The target is a GNAT superfamily N-acetyltransferase from Actinomycetes: MSDIKIRRTVETDIPTVLKMGDDAVSWLVSQGRTGQWGEKPWTGNQAITQKMHARLTTCEFYLAEIDGEPAGALAVSREAQPYVAVAEEPELYVQFLITAGAFRGHGVGARLLAHARERAEAWGVAQVRVDCYAGDDRKLVAFYVSQGFAPIETFTVGEKNWPGQLLGYRL

The starting design is a 69-residue minibinder: QALEEVEITVEVDGQPFTLEVWYDPEGERQSFFYKYINRDPTPAQIQKTSAELRKALIALGLLNVSRRQ

Computed backbone of the complex, before any changes:
Amino acid sequence: MSDIKIRRTVETDIPTVLKMGDDAVSWLVSQGRTGQWGEKPWTGNQAITQKMHARLTTCEFYLAEIDGEPAGALAVSREAQPYVAVAEEPELYVQFLITAGAFRGHGVGARLLAHARERAEAWGVAQVRVDCYAGDDRKLVAFYVSQGFAPIETFTVGEKNWPGQLLGYRL
Amino acid sequence: QALEEVEITVEVDGQPFTLEVWYDPEGERQSFFYKYINRDPTPAQIQKTSAELRKALIALGLLNVSRRQ
């Protein structure tokens, strides 16, 4: 059982987070799954790099490590994305969650979501919400359900009709 | 390709809230990042300002979303 350590992400970690995205996209593409994150690498992508830097100031942004190696990342905020239903009670919204492919099966996603719930308790909010890609036989939806999240609604967003599932966890 | 920017002002509780908003016009999903420029919403106002921002983005043609259930 690996010991997962979580710390705040700093600006110099951004290339590491981008590399995790490169590996994740490459893996998804190798599986014929191009609907979640497309096919383009994150490293060198100006818009994605800007998104990661924005999260340093708009979110609590965390990096998970196993034996000093990057294993995943999590960004959370008090405000949801505009494309989902507005919460009726205060919330922690999971803006970004990624796990490194090298640590698949090590429980990093579950640990990061546990961390998100700990932060939500510290914030004194009523719930944690997250949206995820609803395609690929609903594999990501099943993951969140396994972590105690309940489906709230489905949606599509953007001109590419990205299929999404909103889920919630009451504290 | 860089994020695009827009400045949006919404009204909540009779007060204007001005946001600097960034988005990726070519992203697989229309995610948005924003910060408040002139004043921050109170915790009680966050849901209201979020609702007004959503309406403004739709009216400007910057957000395209369909809900099921």

The site spans a target helix carrying K51, a loop from R78 to A87, and a strand from E153 to V157, along with W37, D131 and W162. Nothing here is measured: structures and binding effects alike are computed. Each mutant is made from, and compared with, the working design, meaning the best so far.

## R67E

Problem: Binder R67 forms a salt bridge with target E153. Does predicted binding rise after R67E?

Solution: No, it falls sharply, and the mutant cannot be placed reliably. Reversing the charge probably turns attraction into repulsion. R67 stays.

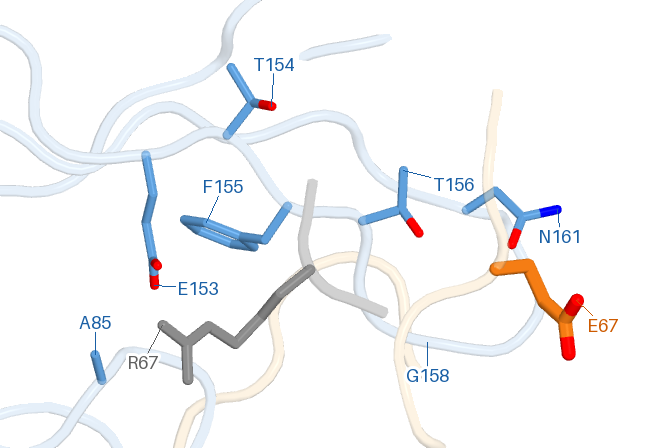
R67E overlaid on the earlier pose near target A85 and E153, with the old side chain gray, the new one orange and target residues blue. Only one of the repeated predictions is pictured each time, with dashes for its possible hydrogen bonds; the text follows the consensus of the predictions, so the two can differ.

## F33L

Problem: Binder F33 rests against K51, A54 and R55 on the target helix. Briefly, what does F33L do to binding?

Solution: Little effect is predicted. Leucine keeps only target K51, which loses its salt bridge to binder D24, so the ring's wider reach seems dispensable. F33 stays.

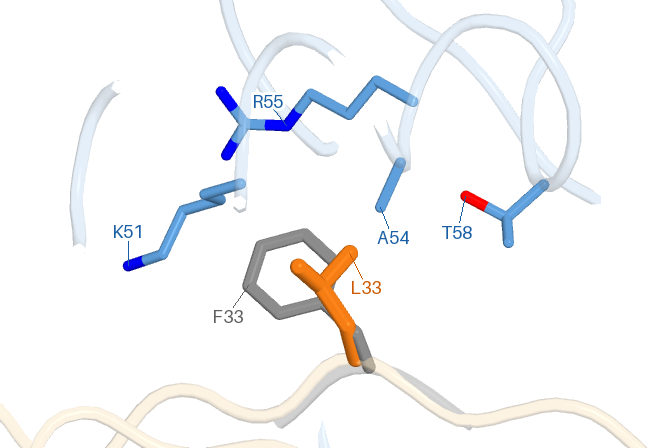
F33L beside target K51, A54 and R55.

## A51W

Problem: A51, on the binder's helix, grazes target V86. Should A51W be considered a downgrade?

Solution: Yes, a large predicted downgrade, with no trustworthy pose. Tryptophan is probably too bulky to fit against the target loop. A51 stays.

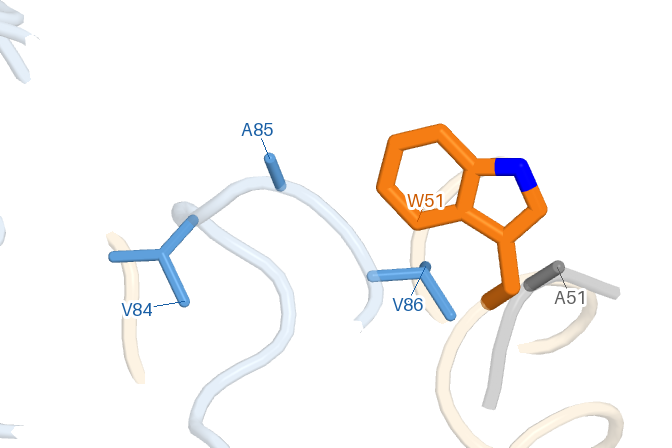
A51W overlaid on the earlier pose near target V84, A85 and V86.

## Y34W

Problem: Binder strand residue Y34 touches and hydrogen-bonds to target E79. How does Y34W fare?

Solution: It fares better in the prediction and joins the working design. Tryptophan keeps both interactions and also reaches target P82. Its larger ring plausibly helps by covering more of the loop.

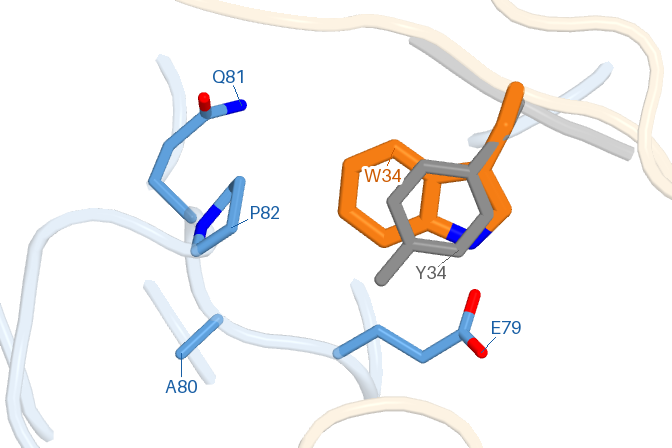
Y34W beside target E79 and P82.

## R29W, S50R and R67M

Problem: Binder R29 hydrogen-bonds to target Y83, lies against Y83 and W162, and pairs with D131. Binder S50 grazes target E79 and V86, while R67 touches target A85 and pairs with E153. Is the mutant with R29W, S50R and R67M predicted to bind better?

Solution: No, it is predicted comparable and is not kept. W29 meets target W37 and W162, R50 meets E79, and M67 still touches E153. Binder R54 and R68 also gain contacts. These gains may offset the lost salt bridges, but the mutations' effects cannot be separated.

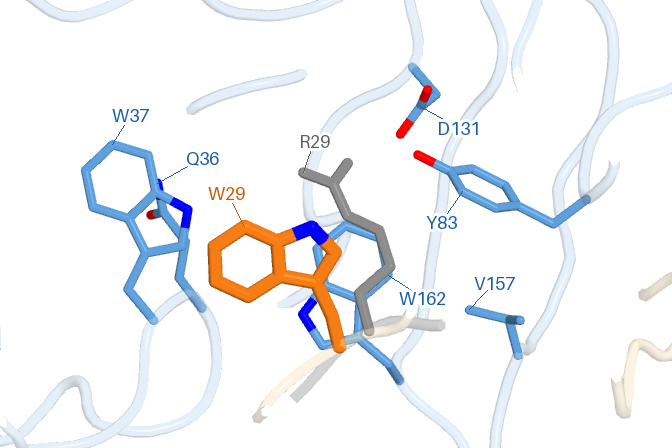
R29W among target W37, Y83, D131 and W162.

## Q69H

Problem: The binder's last residue, Q69, brushes target I152 and E153. Does Q69H cost any binding?

Solution: No, predicted binding holds. Histidine makes no lasting contact, suggesting that this end contributes little. Q69 stays.

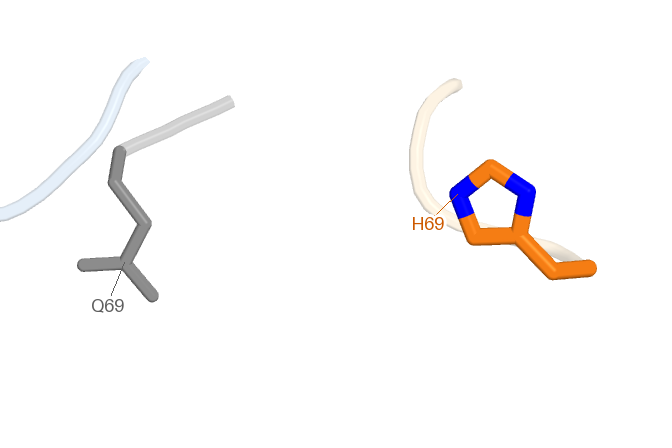
Q69H, with the old binder overlaid on the new pose and no target residue close enough to draw.

## L3Y, D24E and R29W

Problem: Binder L3 lies against target A47, Q50 and K51, its backbone bonding to Q50. Binder D24 touches target A47 and pairs with K51, while R29 engages target Y83, D131 and W162. Does predicted binding rise after L3Y, D24E and R29W?

Solution: No, it falls, and the mutant is dropped. E24 keeps the salt bridge, but Y3 loses target K51 and the Q50 bond, and W29 trades target Y83 and D131 for W37. Binder Q1, Q30 and V65 lose contacts too. Since R29W also appears in a neutral combination, it cannot simply take the blame.

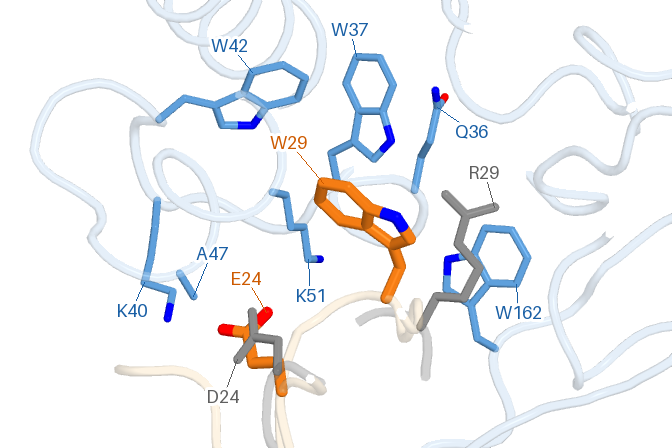
R29W and D24E near target W37, K51 and W162.

## Q47M

Problem: Binder helix residue Q47 leans on target V86. What does Q47M do to binding?

Solution: Essentially nothing, by prediction. Methionine instead lies along target A87 through P90, and the contacts do not explain why that brings no gain. Q47 stays.

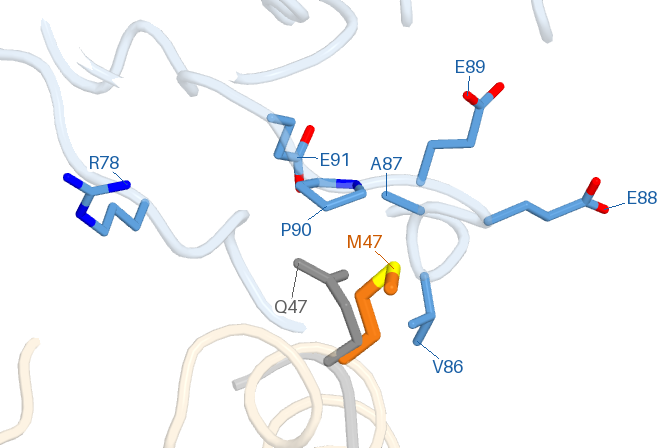
Q47M beside target V86 through P90.

## E28I

Problem: Binder loop residue E28 touches target W37 and G38 and forms a salt bridge with K160. Is E28I a downgrade?

Solution: No, it is a predicted upgrade and is carried forward. Isoleucine nestles against target W37 and W162. These rings probably suit a nonpolar neighbor well enough to outweigh the lost salt bridge.

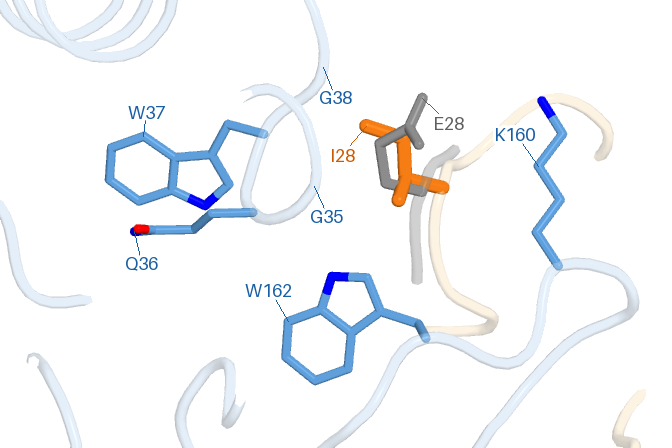
E28I near target W37, K160 and W162.

## G27D, S31Q and S50V

Problem: Binder G27 has no stable contact, S31 brushes target K51, Q81 and Y83, and S50 grazes target E79 and V86. How do G27D, S31Q and S50V fare together?

Solution: They fare better in the prediction, and all enter the working design. D27 pairs with target K51, Q31 lies against Q81 and Y83, and V50 meets E79. Elsewhere, binder R29 gains a bond to target D131's backbone, while binder W34 loses its hydrogen bond and I28 leaves target W37. Charge pairing and closer packing may both help, but no mutation is tested alone.

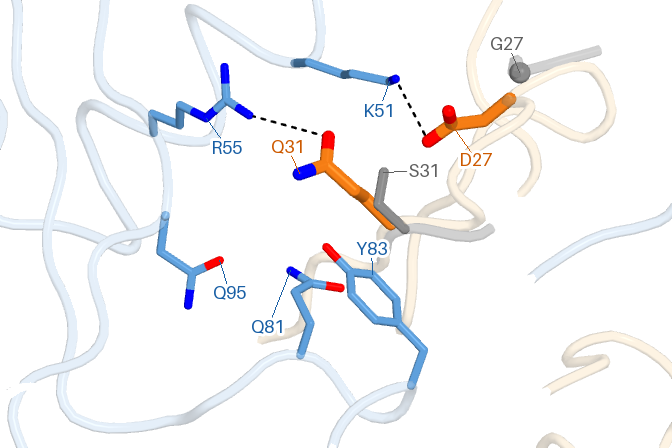
S31Q and G27D near target K51, Q81 and Y83.

## R68H

Problem: Binder R68 bonds backbone to backbone with target T154. Is R68H predicted to be the better binder?

Solution: No, it is predicted comparable. Histidine only brushes target T154 and F155, so the bond at this end of the strand appears expendable. R68 stays.

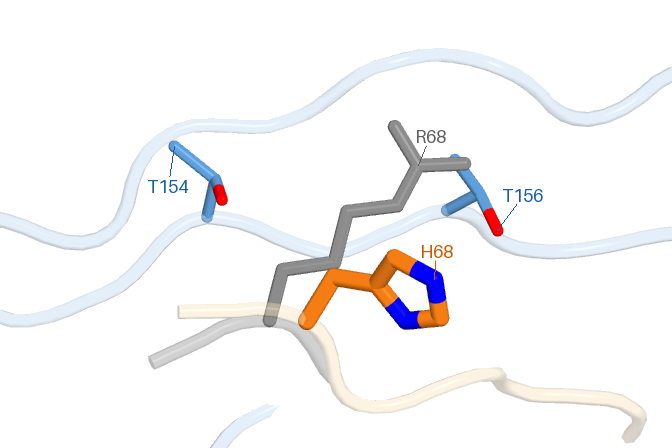
R68H beside target T154 and T156.

## L3M, D27R and F32E

Problem: Binder L3 sits on the target helix, and D27 pairs with K51 there. Binder F32 covers target P82 and bonds through its backbone to Q81. Do L3M, D27R and F32E cost any binding?

Solution: Yes, the predicted loss is large, and none is kept. The pose shifts: M3 loses steady contact, R27 bonds to target W37's backbone, and E32 merely skims Q81 and P82. Placing a positive charge near target K51 and taking the ring off P82 are plausible causes, though neither is isolated.

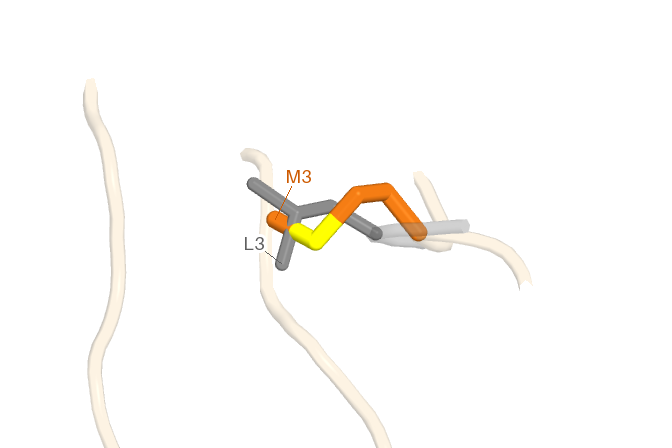
L3M, with the old binder overlaid on the new pose and no target residue close enough to draw.

## R54H

Problem: Binder R54 touches target P82 and hydrogen-bonds to the backbones of P82 and V84. Does predicted binding rise after R54H?

Solution: No, it stays flat. Histidine keeps the P82 bond, while binder R67 gains bonds to the target backbone from P82 to V84, perhaps compensating. R54 stays.

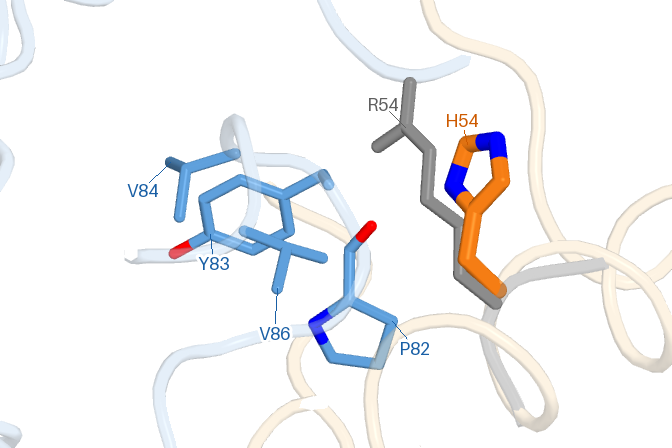
R54H beside target P82, Y83 and V84.

## Q69E

Problem: Binder Q69 now grazes only target E153. What does Q69E do to binding?

Solution: No real effect is predicted. Glutamate just brushes target T154, again suggesting a peripheral position. Q69 stays.

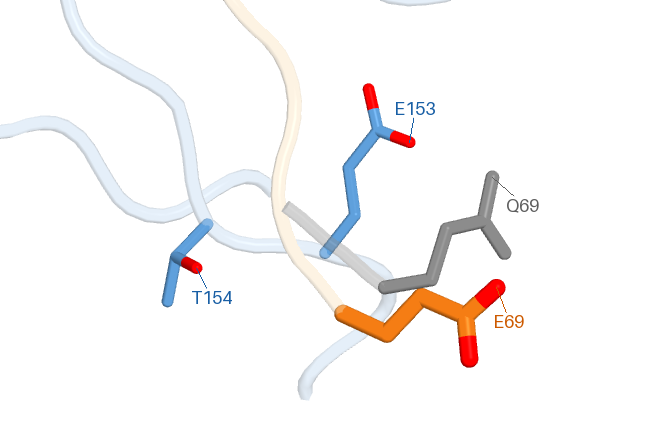
Q69E near target E153 and T154.

## Y36L

Problem: Binder Y36 touches and hydrogen-bonds to target E79. Is Y36L a downgrade?

Solution: No, the prediction is a lateral move, although leucine has no lasting contact. Binder W34, I46 and V50 also meet target E79, which may make the tyrosine redundant. Y36 stays.

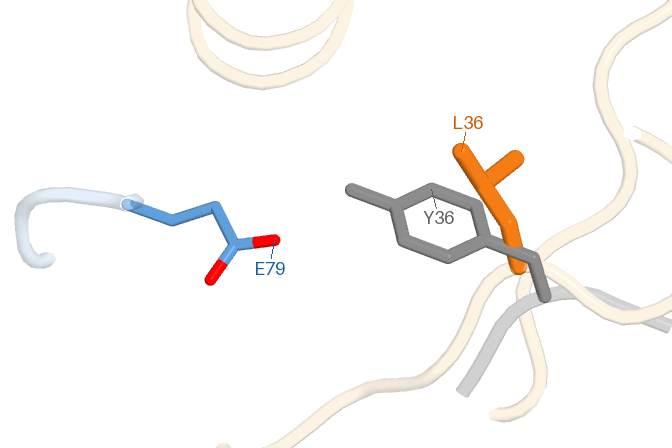
Y36L near target E79.

## L3S

Problem: Binder L3 rests on target A47, Q50 and K51, its backbone bonding to Q50. How does L3S fare?

Solution: It fares about equally in the prediction and is not kept. Serine loses the packing, keeps the backbone bond and adds a side-chain bond to target Q50. That bond and new contacts elsewhere, including binder E26 pairing with target K40, may make up the difference.

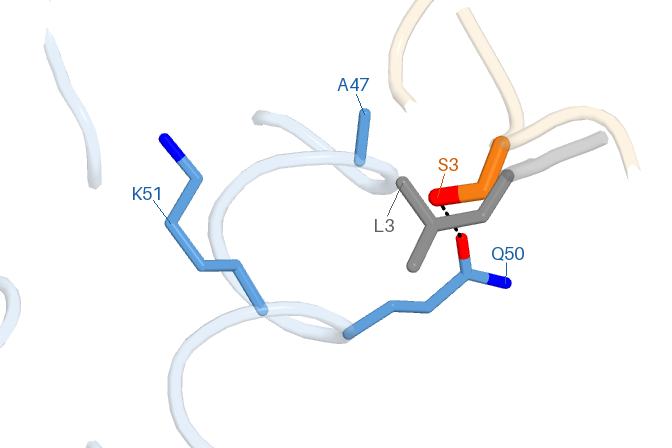
L3S beside target A47, Q50 and K51.

## What this target wants

The best design carries G27D, E28I, S31Q, Y34W and S50V, and is predicted to bind far better than the start, with a confidently modelled interface: QALEEVEITVEVDGQPFTLEVWYDPEDIRQQFFWKYINRDPTPAQIQKTVAELRKALIALGLLNVSRRQ

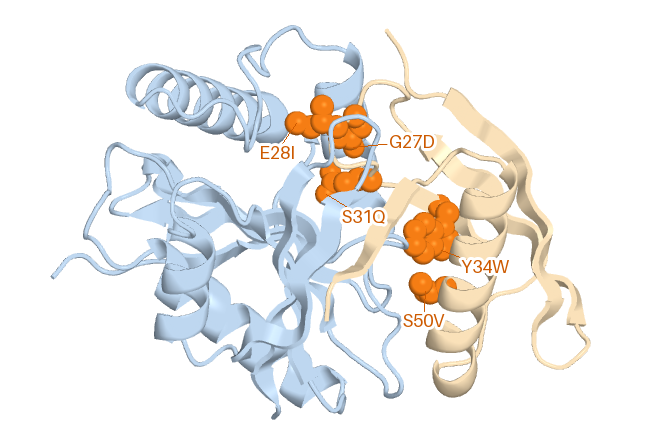
The final complex, with the target pale blue, the binder pale orange and the changed side chains as orange spheres.

The predictions favor covering the target's proline and aromatic rings. The clearest gains come from tryptophan at binder position 34, against target E79 and P82, and nonpolar isoleucine at 28, against target W162. Binder F32, L57 and L63 add to the cover on P82. Aspartate at 27, glutamine at 31 and valine at 50 are favored as a group.

In the model, binder N64 and S66 pair with the target backbone at G158 and T156, while arginines at 29 and 67 meet target D131 and E153, although one combination replaces both without predicted loss. Binder positions 3, 33, 36, 47, 54, 68 and 69 tolerate the single mutations tried.

The predictions argue against an acid at binder position 67, great bulk at 51 and, less certainly, a positive charge at 27 or an acid at 32.